A minibinder against bacterial 5-hydroxyisourate hydrolase

An arginine stands on one strand of bacterial 5-hydroxyisourate hydrolase, offering a positive charge and a flat group of hydrogen-bond donors. The same site includes histidines, leucines, a second arginine in a loop and the serine that ends the chain. A helical minibinder of 89 residues meets this target mainly through its first two helices.

Target sequence: MRRTTRSFLLVLVGSIGVWEAAGHSAESEGKPVATSQLSTHVLNTTTGKPAAGVLVVLHRQAGQDWDELKRAETDGRGRVSDLSVPEKALPAGTYRFVFETGKYFESQGTSTFFPRVEIIFVIEKTDEHYHVPLLISPYGYSTYRGS

Starting binder sequence: MNYTEKQALDLFQELRIIYLGIKLGGNPEITISTFAGYYTGMSREALEEIFNTLYENGEFDHLGDVEEVRAAQIEIFRRFLEAYERARQ

Computed backbone of the complex, before any changes:
Amino acid sequence: MRRTTRSFLLVLVGSIGVWEAAGHSAESEGKPVATSQLSTHVLNTTTGKPAAGVLVVLHRQAGQDWDELKRAETDGRGRVSDLSVPEKALPAGTYRFVFETGKYFESQGTSTFFPRVEIIFVIEKTDEHYHVPLLISPYGYSTYRGS
Amino acid sequence: MNYTEKQALDLFQELRIIYLGIKLGGNPEITISTFAGYYTGMSREALEEIFNTLYENGEFDHLGDVEEVRAAQIEIFRRFLEAYERARQ
């Protein structure tokens, strides 16, 4: 539960926790299909604009190799909202995003030091939402774990 | 409610990544203006309701020092609303 009317000085009503489930009503029945376990958002910090059309590939570690699970391009707002299989939670394990940022910058007419960006991360709690944004420029990048 | 949950989540993600971009020395003015333009179909009151809920619930607090993050988010949203009003004119 969360409330909208309390000031900061009173008491925090809690987290957006109801919201990470609420965009995914339990009334969708039988499945929390609207609940995305994994998402990303790409911002081009040089232009200040979202990076649309960035190919993002999700892998899961399998021994010494990586198994591709899903791929998608960022939308016009620079987002991929659902990088998981809604009917099947991603199990605990080591994962990798591959962002084809070099091809993105090439399409913008810009040279970059990085042909692509790979972010390796761990999912331990399979009932949490993981948001992994990527902020890029031709000569640097940064990521952060959000929720 | 004057807004959908998707609209609230969208605005939350916009305000969050603006803050992250500022921390990296990006140009927040262009980013704020671009994102504000996406919301000209919503009323100012709806945007304020969303922001107030997010802010009061501490939804941005995990981004860094809480006092700093909260002050920054107020300023970001103020500038967002200014850009939003310009885009509607």
């Amino acid at each position: 539960m969360r409330r909208t009317t309390r000031s900061f000085l009173l008491v925090l009503v809690g987290s957006i926790g109801v919201w990470e489930a609420a965009g995914h009503s339990a009334e969708s029945e039988g499945k929390p299909v609207a609940t995305s376990q994994l998402s990303t958002h790409v911002l081009n910090t040089t232009t200040g604009k979202p990076a649309a059309g960035v190919l993002v590939v999700l892998h899961r570690q399998a021994g010494q190799d990586w198994d591709e699970l899903k791929r998608a391009e960022t939308d016009g707002r620079g987002r991929v909202s659902d990088l998981s299989v809604p009917e099947k939670a991603l199990p605990a394990g080591t994962y990798r995003f591959v962002f084809e940022t070099g091809k993105y910058f090439e399409s913008q007419g810009t040279s970059t030091f990085f042909p692509r960006v790979e972010i390796i991360f761990v999912i331990e709690k399979t009932d949490e939402h993981y948001h992994v944004p990527l902020l890029i420029s031709p000569y640097g990048y940064s990521t952060y774990r959000g929720s | 409610m004057n807004y959908t949950e998707k609209q609230a989540l969208d605005l939350f993600q916009e305000l969050r990544i603006i803050y992250l971009g500022i921390k990296l020395g990006g140009n927040p003015e262009i980013t704020i203006s671009t994102f504000a333009g996406y919301y000209t179909g919503m009323s100012r009151e709806a945007l304020e309701e969303i922001f107030n809920t997010l802010y009061e619930n501490g939804e941005f607090d995990h981004l860094g020092d809480v006092e700093e993050v909260r002050a920054a988010q107020i300023e970001i949203f103020r500038r967002f609303l200014e850009a939003y009003e310009r885009a509607r004119q």

All structures and binding outcomes here are computed predictions, not laboratory measurements. Each candidate carries one replacement and is compared with the baseline, the best design up to that point.

At the start, the binder's first helix sets Asp10 and Glu14 against target Arg77 and Arg79, and Ile17 against target His41, Leu43 and Leu135. Its second helix lies along target Gly48, Lys49 and Pro50.

The first candidate changes Tyr39 to Leu in the binder's second helix, and the direction of predicted binding is steeply downward. The tyrosine only grazes target Arg77 and Arg79, yet with leucine the binder cannot be placed reliably. Such light contacts do not explain so large a loss, though the ring may help support the binder's own fold. Tyr39 stays.

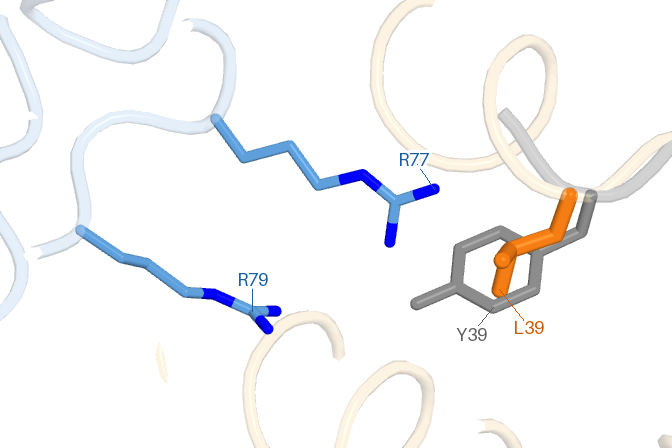
Tyr39 to Leu, laid onto the earlier design's pose, with the old side chain gray, the new one orange and target Arg77 and Arg79 blue. The close-ups each come from a single predicted structure, whose polar contacts are dashed; the description keeps to bonds found in a majority of the models.

Computationally, the binder carrying Thr31 to Tyr, also in the second helix, binds far less favorably than the baseline. Threonine sits close enough to target Gly48 for their backbones to hydrogen bond, whereas the tyrosine candidate has no dependable pose. A large, rigid ring probably does not fit where the chains approach so closely.

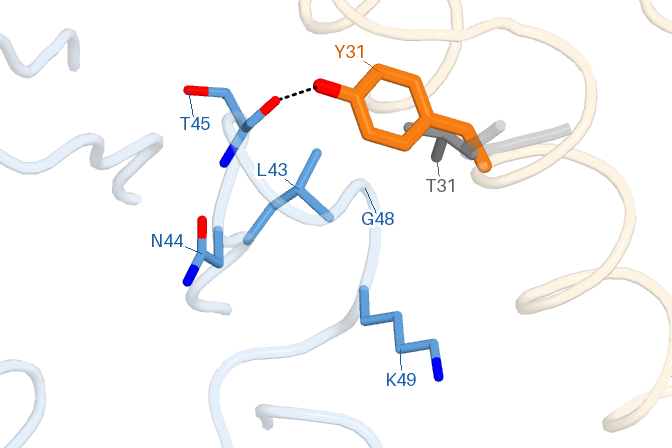
Thr31 to Tyr beside target Leu43, Gly48 and Lys49.

Glu56 to Gln, in the third helix, seems neutral for predicted binding. The pose shifts, but neither the acid nor the amide keeps a lasting contact with the target, which suggests that this charge matters little. The starting design remains the baseline.

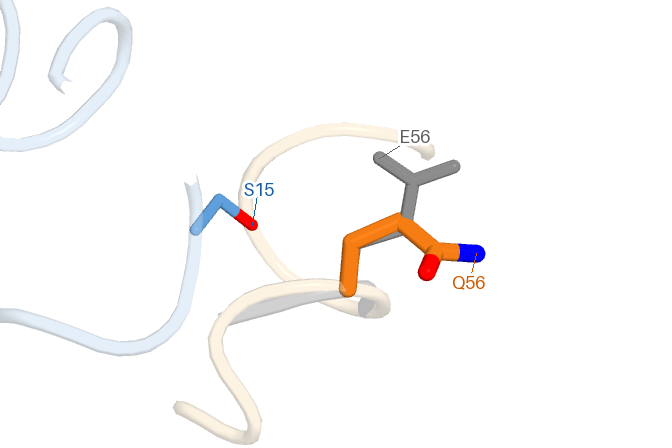
Glu56 to Gln near target Ser15, with the old binder laid onto the new pose.

With Arg16 to Glu, in the first helix, predicted binding moves sharply upward. Arginine rests against target His131 and hydrogen bonds to the backbone of Ser147, the target's last residue. In a shifted pose, glutamate keeps a backbone bond, adds a bond to the serine itself and fits against it. Binder Phe12 and Gln13 also reach that serine, and binder Phe35 meets target His41, although Asp10 loses its salt bridge to target Arg77. The gain plausibly comes from a better hold on the chain end, along with less positive charge facing an arginine-bearing site. This candidate becomes the baseline.

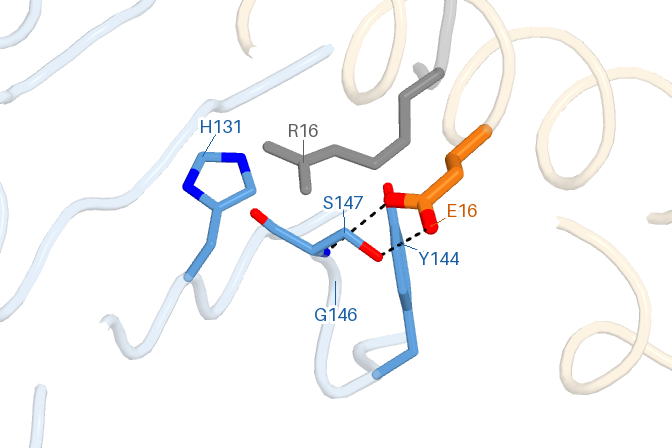
Arg16 to Glu with target His131, Tyr144, Gly146 and Ser147.

The binder carrying Tyr38 to Met, in the second helix, is computed to bind less well than the baseline. Tyrosine lies against target Arg77. Methionine keeps that contact, adds a backbone hydrogen bond there and reaches target Pro50. Other contacts appear, including a bond from binder Glu14 to target His41, while binder Leu20 and Leu24 leave target Leu135 and Ser142, respectively. Those losses, or the loss of a flat ring beside the arginine, may outweigh the additions, and Tyr38 is retained.

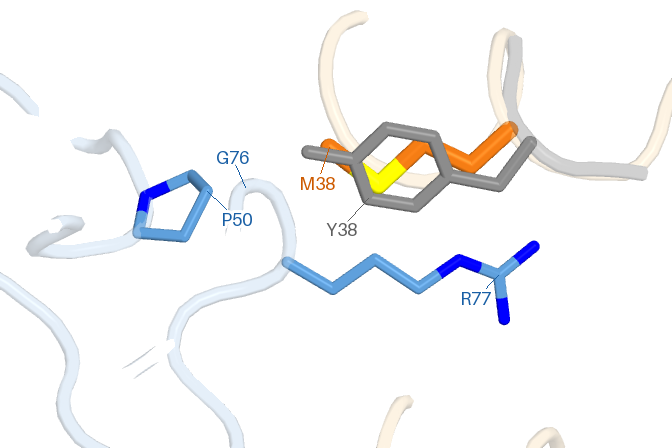
Tyr38 to Met with target Pro50, Gly76 and Arg77, the old binder laid onto the new pose.

Glu14 to Ser, in the first helix, appears to hurt predicted binding badly. Glutamate forms a salt bridge with target Arg79, and with serine the binder's placement becomes uncertain. A short, neutral hydroxyl side chain is presumably no substitute for a carboxylate opposite this positive charge.

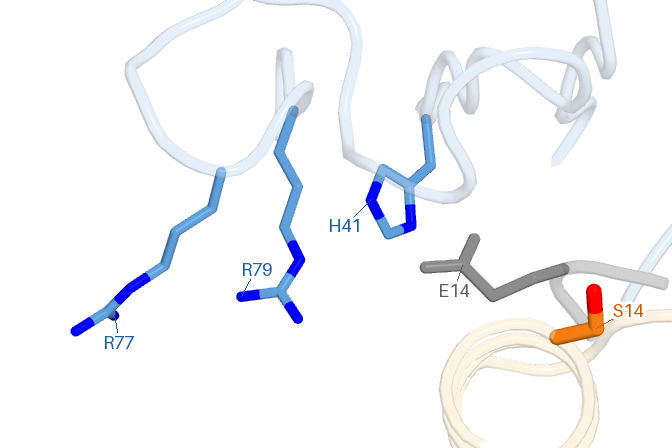
Glu14 to Ser with target His41, Arg77 and Arg79.

For Ile17 to Trp, in the first helix, the predicted direction is strongly downward. Isoleucine nestles among target His41, Leu43 and Leu135. Tryptophan touches these and also Val42, Pro50 and Tyr144, but binder Leu20 loses target Leu135 and binder Phe35 loses target His41. The bulky indole seems to win its wider reach by crowding its neighbors, and the baseline keeps isoleucine.

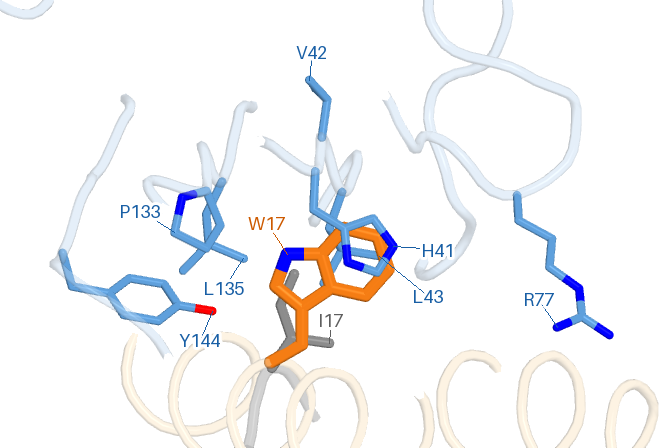
Ile17 to Trp among target His41, Val42, Leu43, Leu135 and Tyr144.

Computationally, the candidate with Glu16 to Leu compares very poorly with the baseline. Glutamate hydrogen bonds to target Ser147, while leucine yields no trustworthy arrangement of the complex. A hydrocarbon side chain cannot make such bonds, which is the likely reason for the loss.

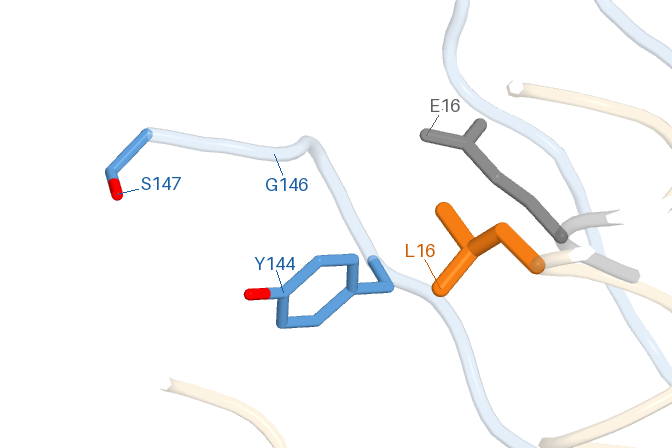
Glu16 to Leu with target Tyr144, Gly146 and Ser147.

Gln13 to Asp, in the first helix, looks neutral for modelled binding. Glutamine hydrogen bonds to target Arg79 and the Ser147 backbone and leans on His131. In a shifted pose, aspartate forms a salt bridge with Arg79 and bonds to target His41 and His131. Binder Tyr39 gains a bond to target Arg77, but binder Lys6 comes near the like charge of Arg79. Gains and costs may cancel, and Gln13 stays.

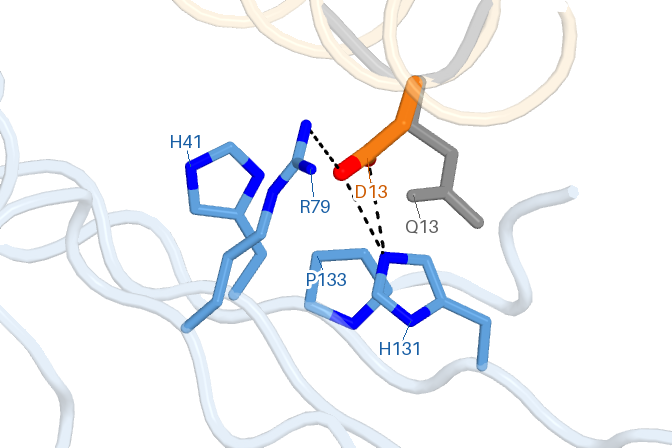
Gln13 to Asp with target His41, Arg79 and His131, the old binder laid onto the new pose.

Gln13 to Tyr sends predicted binding downward. The ring lies against target Arg79, His131 and Ser147, and the residue bonds to His129 and the Ser147 backbone, but glutamine's bond to Arg79 is gone. As the pose shifts, binder Asp10 regains target Arg77, among other additions, while binder Glu16 and Phe35 lose their close fit with target Ser147 and His41, respectively. Making room for the ring may cost more than its new contacts return.

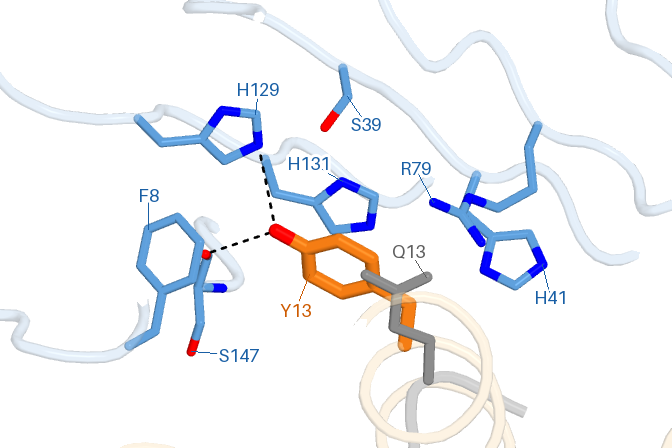
Gln13 to Tyr with target Arg79, His129, His131 and Ser147.

The binder carrying Phe35 to Pro, in the second helix, is predicted to bind far less favorably than the baseline. Phenylalanine covers target His41 and Pro50, and the proline candidate settles into no reliable pose. Proline both removes the aromatic surface and lacks the backbone hydrogen-bond donor that a helix uses, so either effect could be responsible.

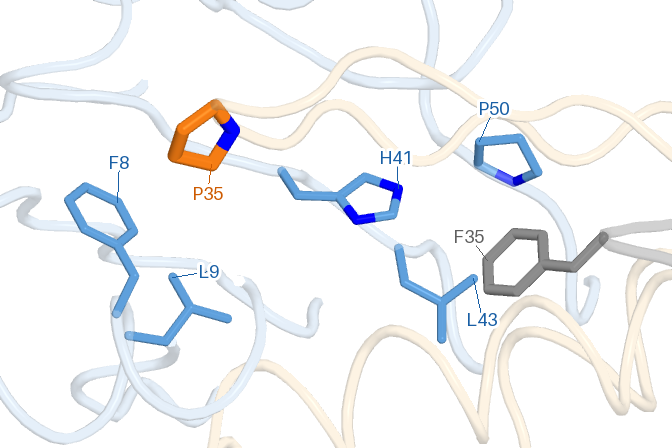
Phe35 to Pro, laid onto the earlier design's pose, with target His41, Leu43 and Pro50.

Asn2 to Tyr, in the binder's opening loop, seems to leave predicted binding about where it is. Asparagine has no consistent partner, while tyrosine, in a shifted pose, meets target Gly23, His24 and Ser25. These contacts lie outside the main site and apparently add little, so the baseline stands.

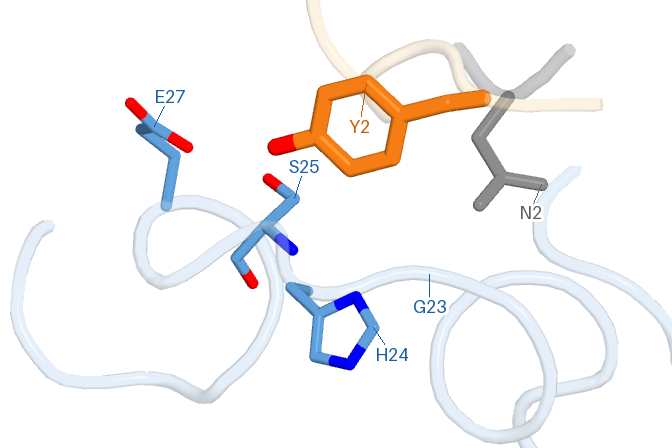
Asn2 to Tyr with target Gly23, His24 and Ser25, the old binder laid onto the new pose.

With Gln13 to Lys, predicted binding turns steeply downward. Lysine lies against target Arg79, His131 and Ser147 but makes none of glutamine's hydrogen bonds, and it brings a positive charge close to Arg79. The pose shifts and binder Glu16 picks up target Gly146. Repulsion added to the missing bonds would explain why lysine fares so poorly where aspartate is tolerated.

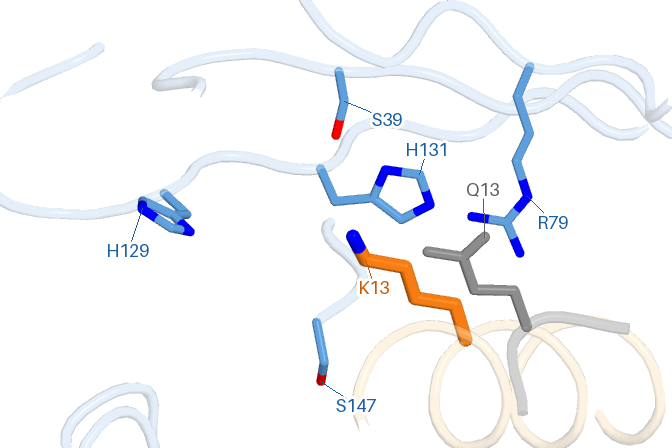
Gln13 to Lys with target Arg79, His131 and Ser147.

Computationally, the binder carrying Thr31 to Leu binds comparably to the baseline. Threonine touches target Leu43 and hydrogen bonds to the Gly48 backbone, while leucine rests on both without the bond. Binder Phe35 and Tyr38 gain contacts as Leu20 and Leu24 lose some. The bond thus seems replaceable, which points to size or shape as tyrosine's earlier difficulty here. Thr31 is kept.

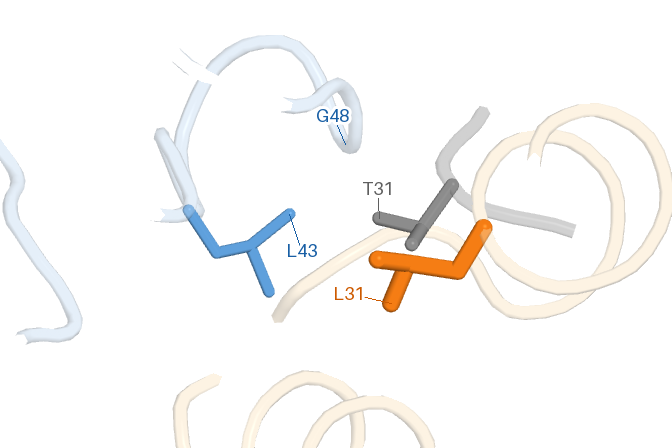
Thr31 to Leu with target Leu43 and Gly48.

Glu5 to Gln, early in the first helix, appears to make little difference to predicted binding. Glutamate brushes target Phe8, and after a shift in pose glutamine just reaches target Trp19 and Val33. Neither seems engaged enough to matter, and the replacement is not carried forward.

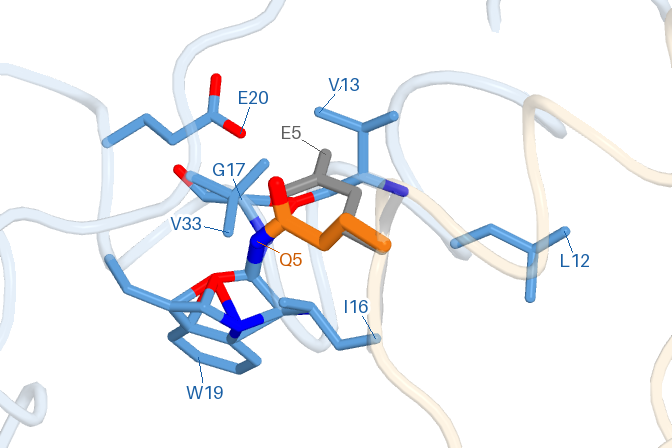
Glu5 to Gln with target Trp19 and Val33, the old binder laid onto the new pose.

For Glu16 to Tyr, the direction of computed binding is sharply downward. Glutamate holds target Ser147, whereas tyrosine bonds to the backbones of target Arg145 and Gly146 and lies against the glycine. In the shifted pose binder Ala8 meets target Phe8, but binder Phe12 and Gln13 lose their contacts with Ser147. Like arginine and leucine, tyrosine seems unable to reproduce glutamate's hold on the terminal serine.

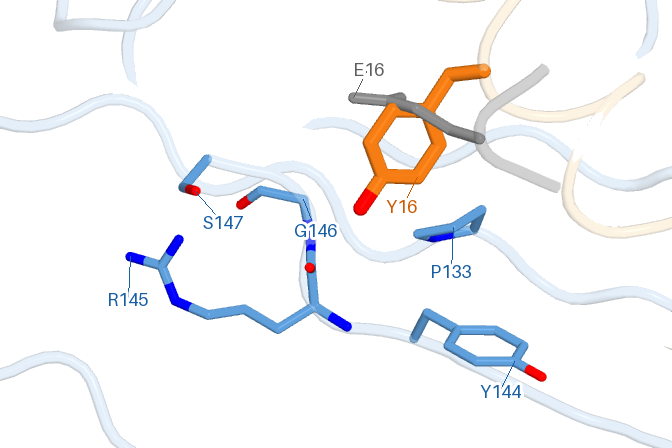
Glu16 to Tyr with target Arg145, Gly146 and Ser147.

The binder carrying Glu14 to Asp is computed to bind more favorably than the baseline. Both acids form a salt bridge with target Arg79, but aspartate is shorter by one methylene, and the pose shifts. Binder Phe35 gains target Leu43, and binder Tyr38 gains target Pro50 and a backbone hydrogen bond with Arg77. Binder Leu20, Leu24 and Thr31 give up target Leu135, Ser142 and Leu43, respectively. Similar exchanges accompany Thr31 to Leu without benefit, so the advantage may lie in making the salt bridge with a shorter, less flexible side chain. This candidate becomes the baseline.

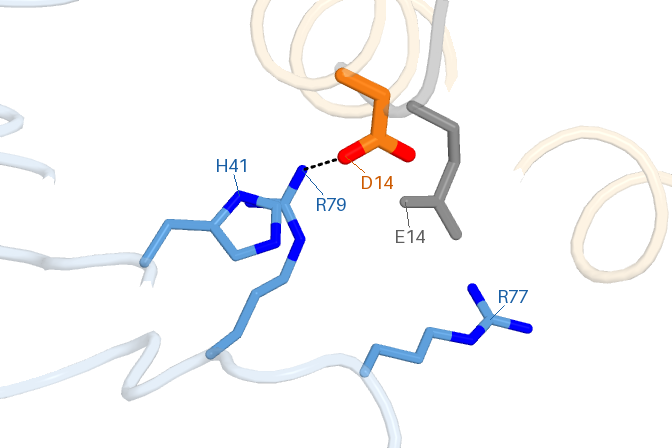
Glu14 to Asp with target His41, Arg77 and Arg79.

Asn57 to Leu, in the third helix, seems neutral for predicted binding. Asparagine hydrogen bonds to the backbone of target Val13, while leucine, in a shifted pose, has no persistent partner. That peripheral bond appears to contribute little, and the baseline is unchanged.

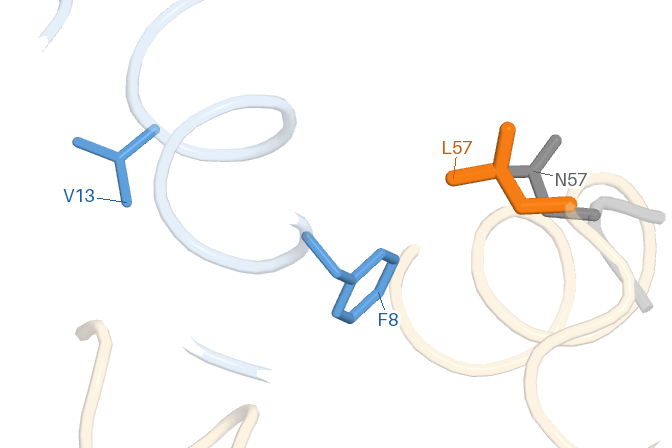
Asn57 to Leu with target Phe8 and Val13.

The best design overall carries Arg16 to Glu and Glu14 to Asp. It is predicted to bind far better than the start, and its interface is modelled with confidence.

Final binder sequence: MNYTEKQALDLFQDLEIIYLGIKLGGNPEITISTFAGYYTGMSREALEEIFNTLYENGEFDHLGDVEEVRAAQIEIFRRFLEAYERARQ

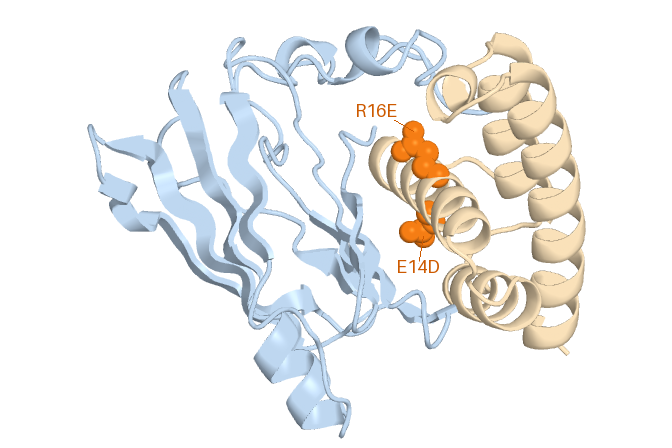
The final complex, with the target pale blue, the binder pale orange and the side chains that differ from the start as orange spheres.

The predictions favor a binder whose first helix meets target Arg79 and Ser147 with acidic and polar side chains. Binder position 14 calls for an acid facing Arg79, with aspartate preferred to glutamate, and position 16 does best with a glutamate bonded to Ser147. Position 13 accepts glutamine or aspartate. Beside this polar group, the favored binder sets a compact Ile17 against target His41, Leu43 and Leu135, keeps aromatic rings at 35, 38 and 39, and places threonine or leucine at 31 next to target Gly48.

The predictions disfavor positive charge at binder positions 13 and 16, serine at 14, leucine at 16, large rings at 13, 16, 17 and 31, and proline at 35. The replacements tried at 2, 5, 56 and 57 make little difference, so predicted binding appears to rest on the middle of the first helix and the adjoining face of the second.